# Editing an antibody against a HIT family hydrolase

How can a binder satisfy a surface where opposite charges sit beside nonpolar side chains and exposed backbone? This site on a HIT family hydrolase from candidate-phyla bacteria poses that problem for an antibody Fv.

Target: MPSIFTRIINGEIPCHKVWEDDRFFAFLDIHPIQPGMTIVVPKKEVEHPFDMADDEYCDLMRAAKRLVPAIQKAAGSLRVGLVIEGLEVPHAHVKLIPISKPADLAQTNARDASPDELAAMAEKIRRNL

Starting design: VH: QVQLVQSGAEVKKPGASVKVSCKASGYTFTDEVFHWVRQAPGQGLEWMGRIGRIEGDNKYAPRLQDRVTMTRDTSTSTVYMELSSLRSEDTAVYYCARPEPWYQTPMAYWGQGTTVTVSS VL: DVVMTQSPLSLPVTLGQPASISCKSSQSVLDEYGYRLLNWFQQRPGQSPRRLIYEVSNRASGVPDRFSGSGSGTDFTLKISRVEAEDVGVYYCMQQLELPYTFGQGTRLEIK

This is the structural model for those sequences.
């Protein structure tokens, strides 16, 4: 049974895409912990990043790293935090969260973002890539 | 300004096969998802299947699974739908469709349609 | 398969008056992330379908604001606040919760 992220990659579930290449896909979280929170996933379904072959794992991290400057600039944050926890969706993913203080990572910050907010943020990130 | 241009009308005999093409232009990714939907004369819309982004990840409607094949040629941004063992009931307009490049919802852009007529 | 049932199937409307089309699904179209995966399409005479509404209530780009969608659970509605001549055509709802995607039977809107 395909994961929800596989369904998102295939356009079965909507998303605001930020970036993709032939192996990886990046889109905005609709319940962002901070505005601009971005999810980066391999297109090939694997349950957890730490189960990936080393080369594929490193390529996922490289893909995430190359998005950081654009996300940071678009969100106006001092940093971008990187989180791997994988308890919600059984599809390997990296969370990129704009932060300016440690409390910005708190899960209790999460809120629904409007479609207009997400569209505007995705466009800002894309312009800075 | 994504555009989908489909191949021309086809007339086929029962038992034959048809292969319909759909060429994408404008902003597009080489491994984009495409859907095929058909419409028999005077009838509603029927989803036939979709080409996944990863090799081997195509999905077909169960009613058509044994007779339909969908393929892609990334070098020409073209997708194909082939329906075999044609019957008179397969007479329809066949549409390709794809999501928007940046907001991924299905079937945002549609081809002009390809009429396939199956008659003896 | 999820069954989509539209009513009415034929809808004659006086120009400038409102129109309302109902769509019922055989099961909820809510996914595990909270998206409501219900879409509306318009097919004008002799043309391909075009997307009007996605996720129950969001207008696609270029769709006039006289079109609105609403609903929850299994009951959904497409409304046109003031019908114009260009609105003539067939309207379809579609669920995208699970494959195969399924459409309603269509509602033919005509100016009387």
């Amino acid at each position: 049974m395909p994961s929800i992220f596989t369904r998102i990659i295939n356009g079965e579930i909507p998303c605001h895409k930020v970036w993709e290449d032939d192996r990886f896909f990046a889109f905005l979280d609709i319940h962002p912990i901070q505005p601009g929170m971005t999810i980066v996933v391999p297109k090939k379904e694997v349950e957890h990043p730490f189960d990936m072959a080393d080369d594929e794992y490193c390529d996922l991290m490289r893909a995430a790293k190359r998005l950081v400057p654009a996300i940071q600039k678009a969100a106006g944050s001092l940093r971008v935090g990187l989180v791997i926890e994988g308890l919600e969706v059984p599809h390997a993913h990296v969370k990129l969260i704009p932060i300016s203080k440690p409390a910005d990572l708190a899960q209790t910050n999460a809120r629904d973002a409007s479609p207009d907010e997400l569209a505007a943020m995705a466009e800002k990130i894309r312009r800075n890539l | 300004q994504v555009q989908l241009v489909q191949s021309g009308a086809e007339v086929k005999k029962p038992g034959a096969s048809v292969k319909v093409s759909c060429k994408a232009s404008g902003y597009t990714f080489t491994d984009e998802v495409f859907h095929w939907v058909r419409q028999a004369p005077g009838q509603g819309l029927e989803w036939m299947g979709r080409i996944g982004r990863i090799e081997g990840d195509n999905k077909y409607a169960p009613r058509l699974q044994d007779r339909v094949t969908m393929t892609r040629d990334t070098s020409t941004s073209t997708v194909y739908m082939e329906l075999s063992s044609l019957r008179s009931e397969d007479t329809a307009v066949y549409y390709c469709a794809r999501p928007e490049p940046w907001y991924q919802t299905p079937m945002a852009y549609w081809g002009q349609g390809t009429t396939v007529t199956v008659s003896s | 398969d999820v069954v989509m049932t539209q009513s009415p199937l034929s809808l004659p409307v006086t120009l400038g008056q409102p129109a309302s089309i109902s769509c019922k699904s055989s099961q909820s179209v809510l996914d595990e992330y909270g998206y409501r995966l219900l879409n509306w399409f318009q097919q004008r005479p002799g043309q391909s379908p075009r997307r009007l509404i996605y996720e129950v209530s969001n207008r696609a780009s270029g769709v006039p604001d006289r079109f609105s969608g609403s609903g929850s659970g299994t009951d959904f509605t497409l409304k046109i606040s003031r019908v114009e001549a260009e609105d003539v055509g067939v309207y379809y709802c579609m669920q995208q919760l699970e494959l195969p995607y399924t459409f309603g039977q269509g509602t033919r809107l005509e100016i009387k």

Numbering runs sequentially along each chain. All structures and outcomes are computed, and none has been confirmed by experiment. Each variant is compared with the baseline, the best design so far.

## Heavy-chain Phe29Lys

Problem: Heavy-chain Phe29, in CDR-H1, rests against target Lys17 and Glu20. Does Phe29Lys sacrifice predicted binding strength?

Solution: Yes, predicted strength falls, and the baseline stays. The variant has no reliable pose, but lysine plausibly gives up ring packing while repelling target Lys17.

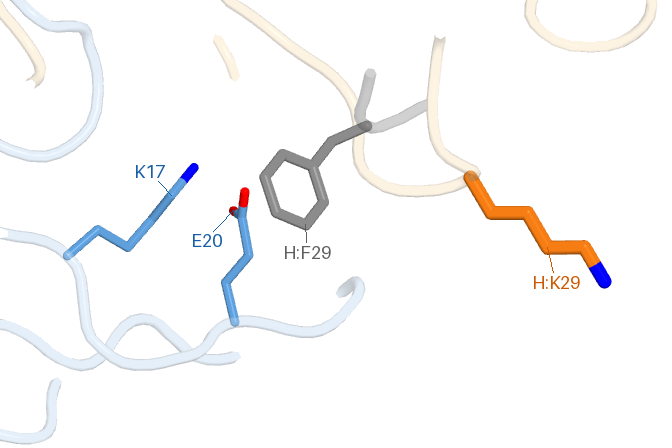
Heavy-chain Phe29Lys is overlaid on the earlier pose, with the old side chain gray, the new orange, and target Lys17 and Glu20 blue. Throughout, dashed lines are the polar contacts of just the one model drawn; the text follows the consensus of the predictions, so the two can differ.

## Light-chain Val56Thr

Problem: Light-chain Val56, in CDR-L2, makes no consistent target contact. Is Val56Thr an upgrade for modelled binding?

Solution: Yes, it is a predicted upgrade and joins the baseline. Threonine makes no lasting contact either, so the effect may be indirect. Heavy-chain Arg53 replaces heavy-chain Gln104 against target Phe25, and light-chain Gln96 gains a hydrogen bond to the target's Gly11 backbone.

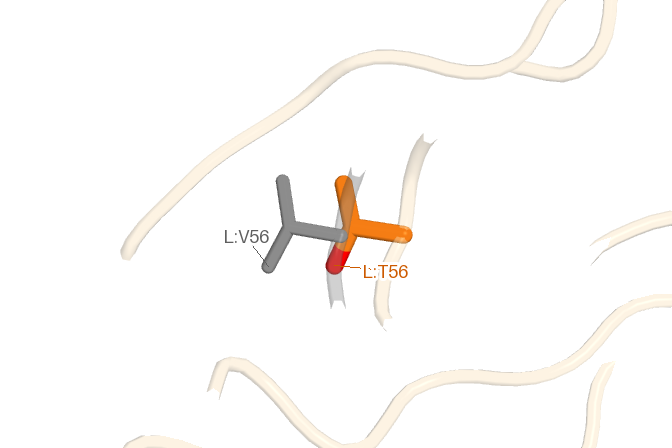
Light-chain Val56Thr appears with no target residue close enough to draw.

## Heavy-chain Asp57Glu and light-chain Leu99Ile

Problem: Heavy-chain Asp57 (CDR-H2) hydrogen-bonds to target Asn10, and light-chain Leu99 (CDR-L3) touches target Glu12. Before anyone orders this variant, are Asp57Glu and Leu99Ile expected to hurt binding?

Solution: Yes, predicted binding suffers greatly, and both are dropped. No dependable pose emerges. The longer acid may misplace the hydrogen bond, though isoleucine's branching could also matter.

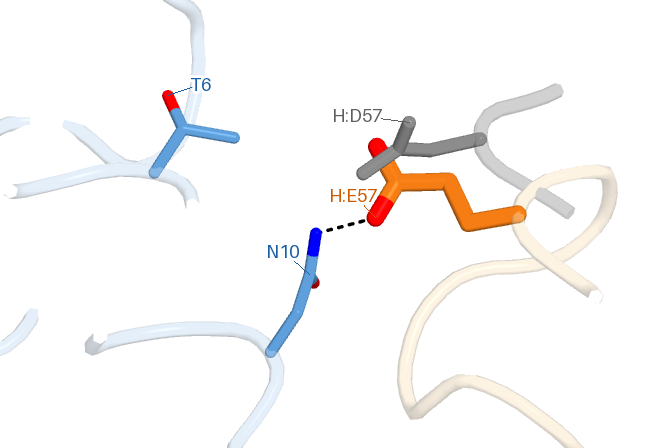
Heavy-chain Asp57Glu appears beside target Thr6 and Asn10.

## Light-chain Asp31His

Problem: Light-chain Asp31, in CDR-L1, has no persistent target partner. What is the expected binding outcome of Asp31His?

Solution: Diminished binding is expected, so the baseline stands. The pose is uncertain, and the contacts do not explain the loss.

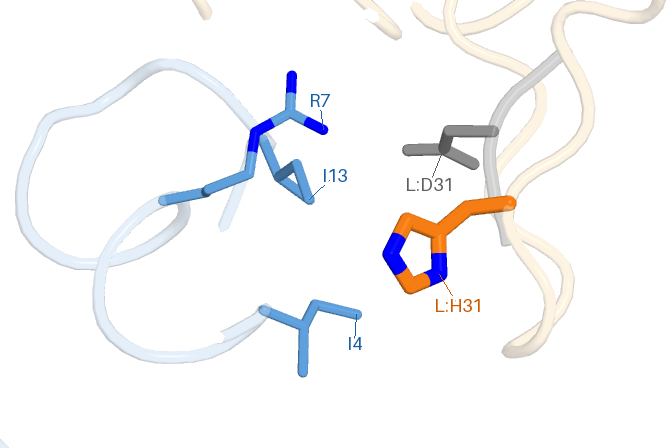
Light-chain Asp31His appears with target Ile4, Arg7 and Ile13.

## Heavy-chain Ile54Glu

Problem: Heavy-chain Ile54, in CDR-H2, lies against target Lys43 and Lys44. Is the Ile54Glu variant expected to bind less well than the baseline?

Solution: Yes, weaker binding is predicted, and isoleucine stays. The variant cannot be placed reliably. An acid seems a natural partner for lysines, but their hydrocarbon stems may prefer a nonpolar neighbor.

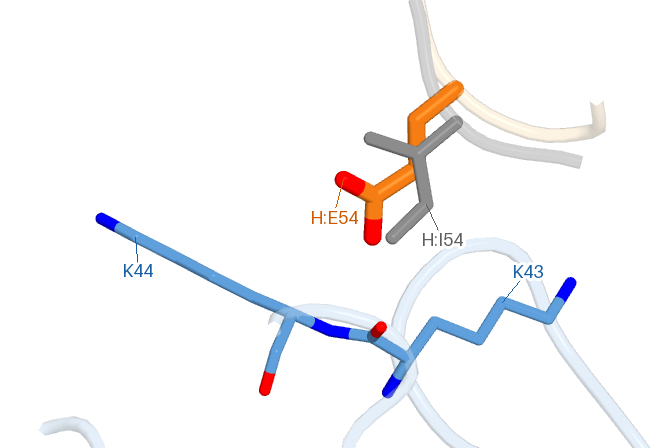
Heavy-chain Ile54Glu appears beside target Lys43 and Lys44.

## Heavy-chain Arg50Phe and light-chain Tyr35His

Problem: Heavy-chain Arg50 (CDR-H2) touches target Asn10 and salt-bridges to Glu12. Light-chain Tyr35 (CDR-L1) covers target Ile13, Pro14 and Ile30. True or false: Arg50Phe with Tyr35His is predicted to favor binding.

Solution: False; the pair is predicted to disfavor binding and is discarded. The pose is unresolved. Losing the salt bridge, shrinking the ring over a nonpolar patch, or both could be responsible.

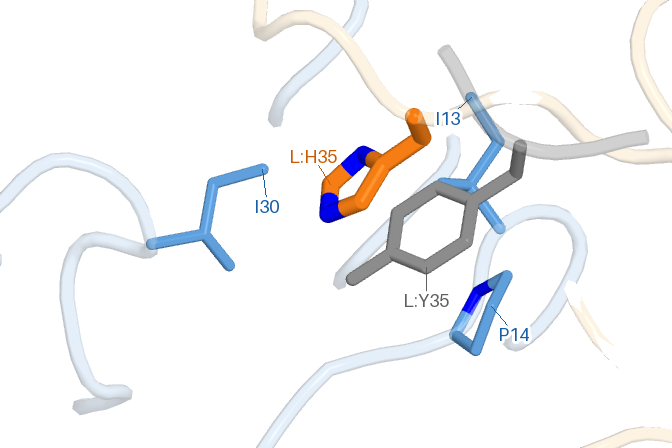
Light-chain Tyr35His appears with target Ile13, Pro14 and Ile30.

## Heavy-chain Ile54Gln and light-chain Gln96Asn

Problem: Heavy-chain Ile54 meets target Lys43 and Lys44, while light-chain Gln96 (CDR-L3) hydrogen-bonds to the backbone of target Gly11 and Glu12. Do Ile54Gln and Gln96Asn sacrifice computed binding strength?

Solution: Yes, predicted strength drops sharply, and neither is kept. No trustworthy pose results. Poorer nonpolar packing and the shorter amide's reduced reach are both possible causes.

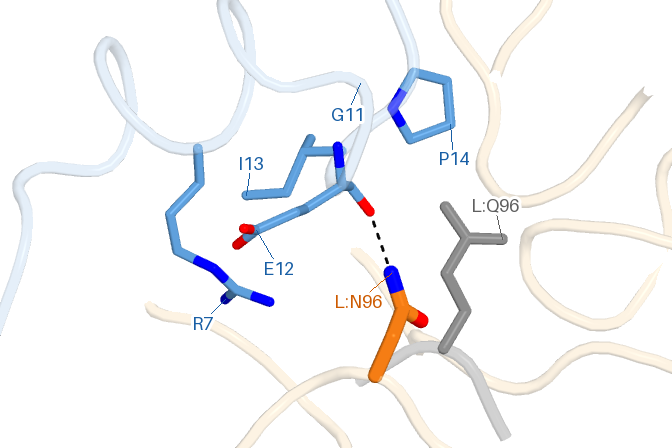
Light-chain Gln96Asn appears with target Arg7 and Gly11 through Pro14.

## Heavy-chain Asp57Pro

Problem: Heavy-chain Asp57 hydrogen-bonds to Asn10 in a target helix. Is Asp57Pro an upgrade over the baseline?

Solution: No, it is a predicted downgrade, and aspartate remains. The pose is doubtful, but proline's side chain cannot make that bond, and its rigidity may distort the loop.

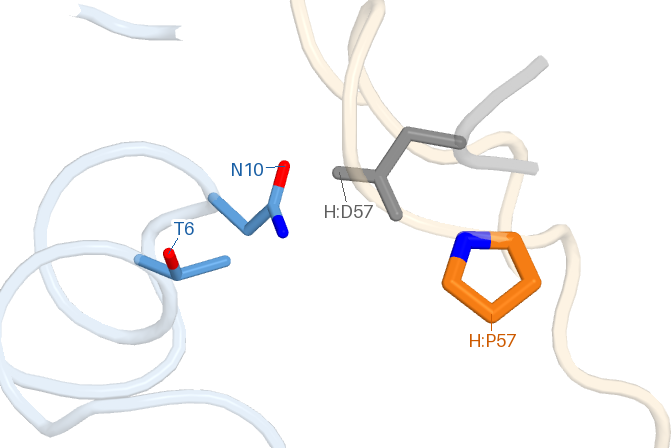
Heavy-chain Asp57Pro appears beside target Thr6 and Asn10.

## Heavy-chain Trp102Glu and Tyr103Leu

Problem: In CDR-H3, heavy-chain Trp102 pairs backbones with target Lys17 and leans on Lys17 and Arg126. Heavy-chain Tyr103 covers target Pro14, Cys15 and His16. Before they go on an order sheet, are Trp102Glu and Tyr103Leu predicted to hurt binding?

Solution: Yes, modelled binding suffers badly, so both rings stay. No convincing pose appears. Lost aromatic surface is a likely cause, though the two edits' effects cannot be separated.

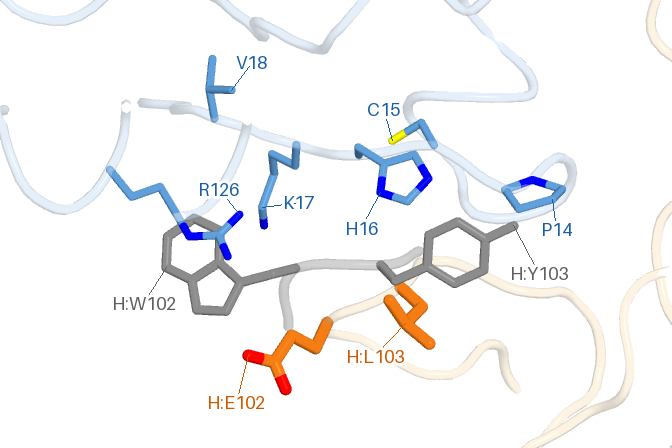
Heavy-chain Trp102Glu and Tyr103Leu appear with target Pro14 through Val18 and Arg126.

## Heavy-chain Asp31Thr and light-chain Leu99Phe

Problem: Heavy-chain Asp31 (CDR-H1) grazes target Asp22 and Lys43, and light-chain Leu99 contacts target Glu12. What binding outcome is expected from Asp31Thr with Leu99Phe?

Solution: Improved binding is expected, and both enter the baseline. Threonine hydrogen-bonds to target Lys43 and phenylalanine keeps the Glu12 contact, while light-chain Gln96 loses its bond to target Gly11. Removing a charge near target acids may help, as may the larger ring.

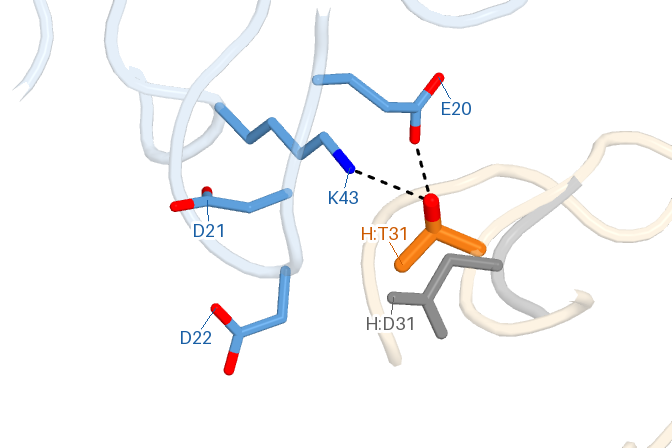
Heavy-chain Asp31Thr appears with target Glu20, Asp21, Asp22 and Lys43.

## Heavy-chain Gln104Glu and light-chain Gln96Asn

Problem: Heavy-chain Gln104 (CDR-H3) pairs backbones with target Cys15 and nestles against Cys15 and Lys17. Light-chain Gln96 bonds to the target's Glu12 backbone. Is the variant with Gln104Glu and Gln96Asn expected to bind less well?

Solution: Yes, weaker binding is predicted, and the baseline holds. Both positions keep their contacts, glutamate adds a salt bridge to target Lys17, and the heavy chain gains contacts elsewhere. However, light-chain Tyr33 leaves target Ile13, and light-chain Tyr35 and Leu37 leave target Pro14, which may outweigh those gains.

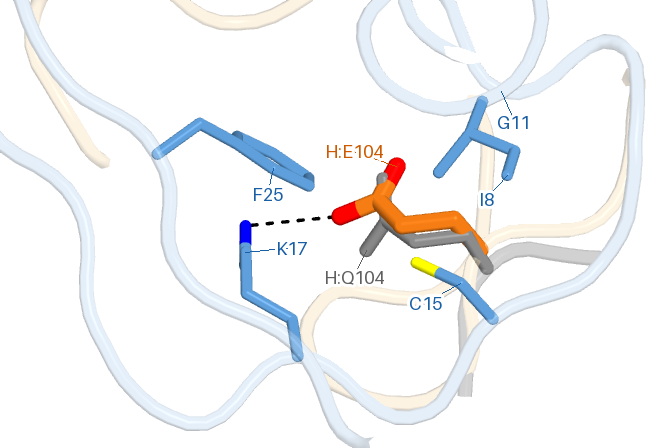
Heavy-chain Gln104Glu appears with target Ile8, Gly11, Cys15, Lys17 and Phe25.

## Heavy-chain Gly52Tyr and light-chain Tyr35His

Problem: Heavy-chain Gly52 (CDR-H2) just brushes target Asn10, and light-chain Tyr35 covers target Ile13 and Pro14. True or false: Gly52Tyr with Tyr35His is expected to favor binding.

Solution: False; predicted binding is far poorer, and neither edit is retained. With no credible pose, one can only suspect crowding where glycine sat, weaker packing by histidine, or both.

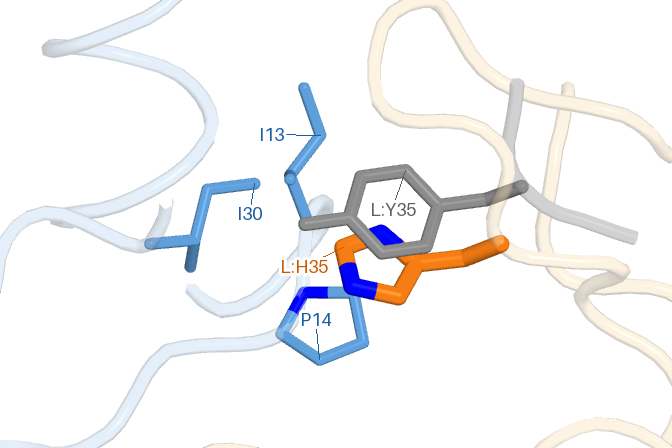
Light-chain Tyr35His appears beside target Ile13, Pro14 and Ile30.

## Heavy-chain Gln104Glu

Problem: Heavy-chain Gln104 contacts target Cys15 and Lys17. Does Gln104Glu alone sacrifice modelled binding strength?

Solution: No, predicted strength improves, and the edit joins the baseline. Glutamate keeps the backbone bond to target Cys15 and adds a salt bridge to Lys17, the likely source of the gain. This implicates light-chain Gln96Asn in the loss seen when the two are paired.

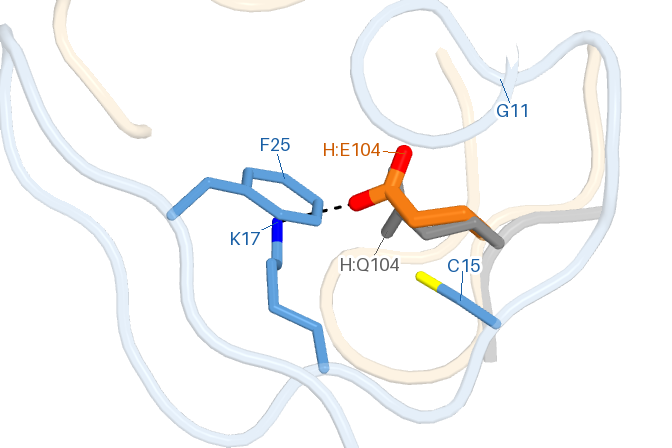
Heavy-chain Gln104Glu appears with target Gly11, Cys15, Lys17 and Phe25.

## Heavy-chain Pro99Leu and light-chain Asp31His

Problem: Heavy-chain Pro99 (CDR-H3) lacks a regular target contact, and light-chain Asp31 now skims target Ile13. Is Pro99Leu with Asp31His an upgrade?

Solution: Yes, it is a predicted upgrade, and both are kept. Leucine reaches target Gly11, while histidine hydrogen-bonds to target Arg7 and rests on Ile13. Some contacts lapse, including heavy-chain Pro101's backbone bond to target Lys17. Since Asp31His alone fares worse on an earlier baseline, histidine may depend on its surroundings, or leucine may supply the gain.

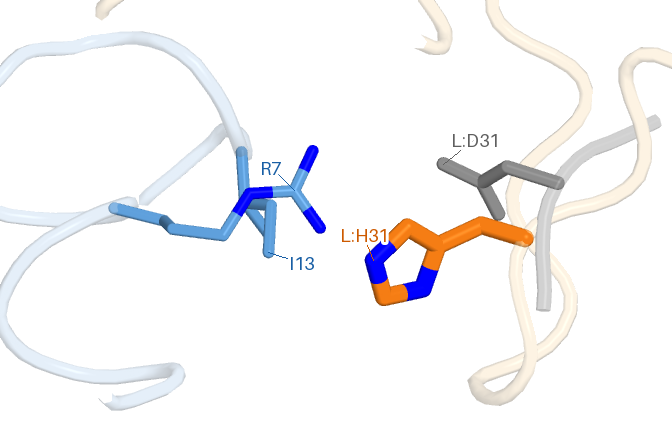
Light-chain Asp31His appears beside target Arg7 and Ile13.

## What this target wants

The best design overall: VH: QVQLVQSGAEVKKPGASVKVSCKASGYTFTTEVFHWVRQAPGQGLEWMGRIGRIEGDNKYAPRLQDRVTMTRDTSTSTVYMELSSLRSEDTAVYYCARLEPWYETPMAYWGQGTTVTVSS VL: DVVMTQSPLSLPVTLGQPASISCKSSQSVLHEYGYRLLNWFQQRPGQSPRRLIYETSNRASGVPDRFSGSGSGTDFTLKISRVEAEDVGVYYCMQQLEFPYTFGQGTRLEIK

It carries heavy-chain Asp31Thr, Pro99Leu and Gln104Glu, with light-chain Asp31His, Val56Thr and Leu99Phe. Predicted binding is far better than at the start, and the interface is modelled with moderate confidence.

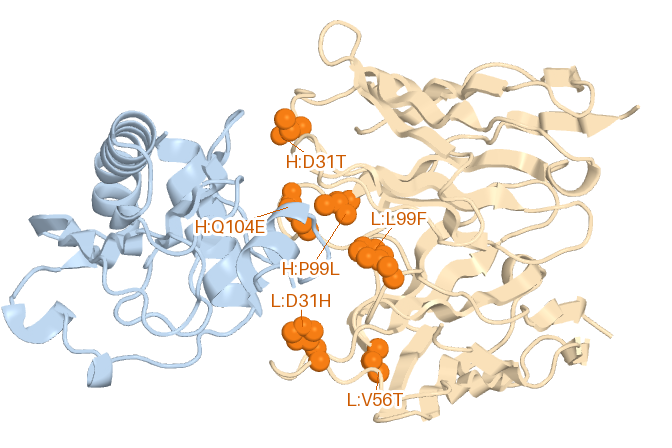
The final complex shows the target in pale blue, the binder in pale orange, and changed side chains as orange spheres.

The predictions favor aromatic cover along target Ile13 to Lys17, supplied by heavy-chain Trp102 and Tyr103 and light-chain Tyr35, although that evidence comes from paired edits. They also favor nonpolar side chains at heavy-chain 29 and 54.

Among polar contacts, they favor heavy-chain Glu104 against target Lys17, heavy-chain Asp57 against target Asn10, and light-chain Gln96 against the target's Glu12 backbone. Less certainly, they support heavy-chain Arg50 opposite target Glu12 and a neutral hydrogen-bonding residue at heavy-chain 31.

They argue against shortening light-chain Gln96, placing proline at heavy-chain 57 and, tentatively, adding bulk at heavy-chain 52. A nearby lysine is not reason enough to add an acid: glutamate improves predicted binding at heavy-chain 104, where it preserves the side chain's shape, and weakens it at heavy-chain 54, where it replaces nonpolar packing.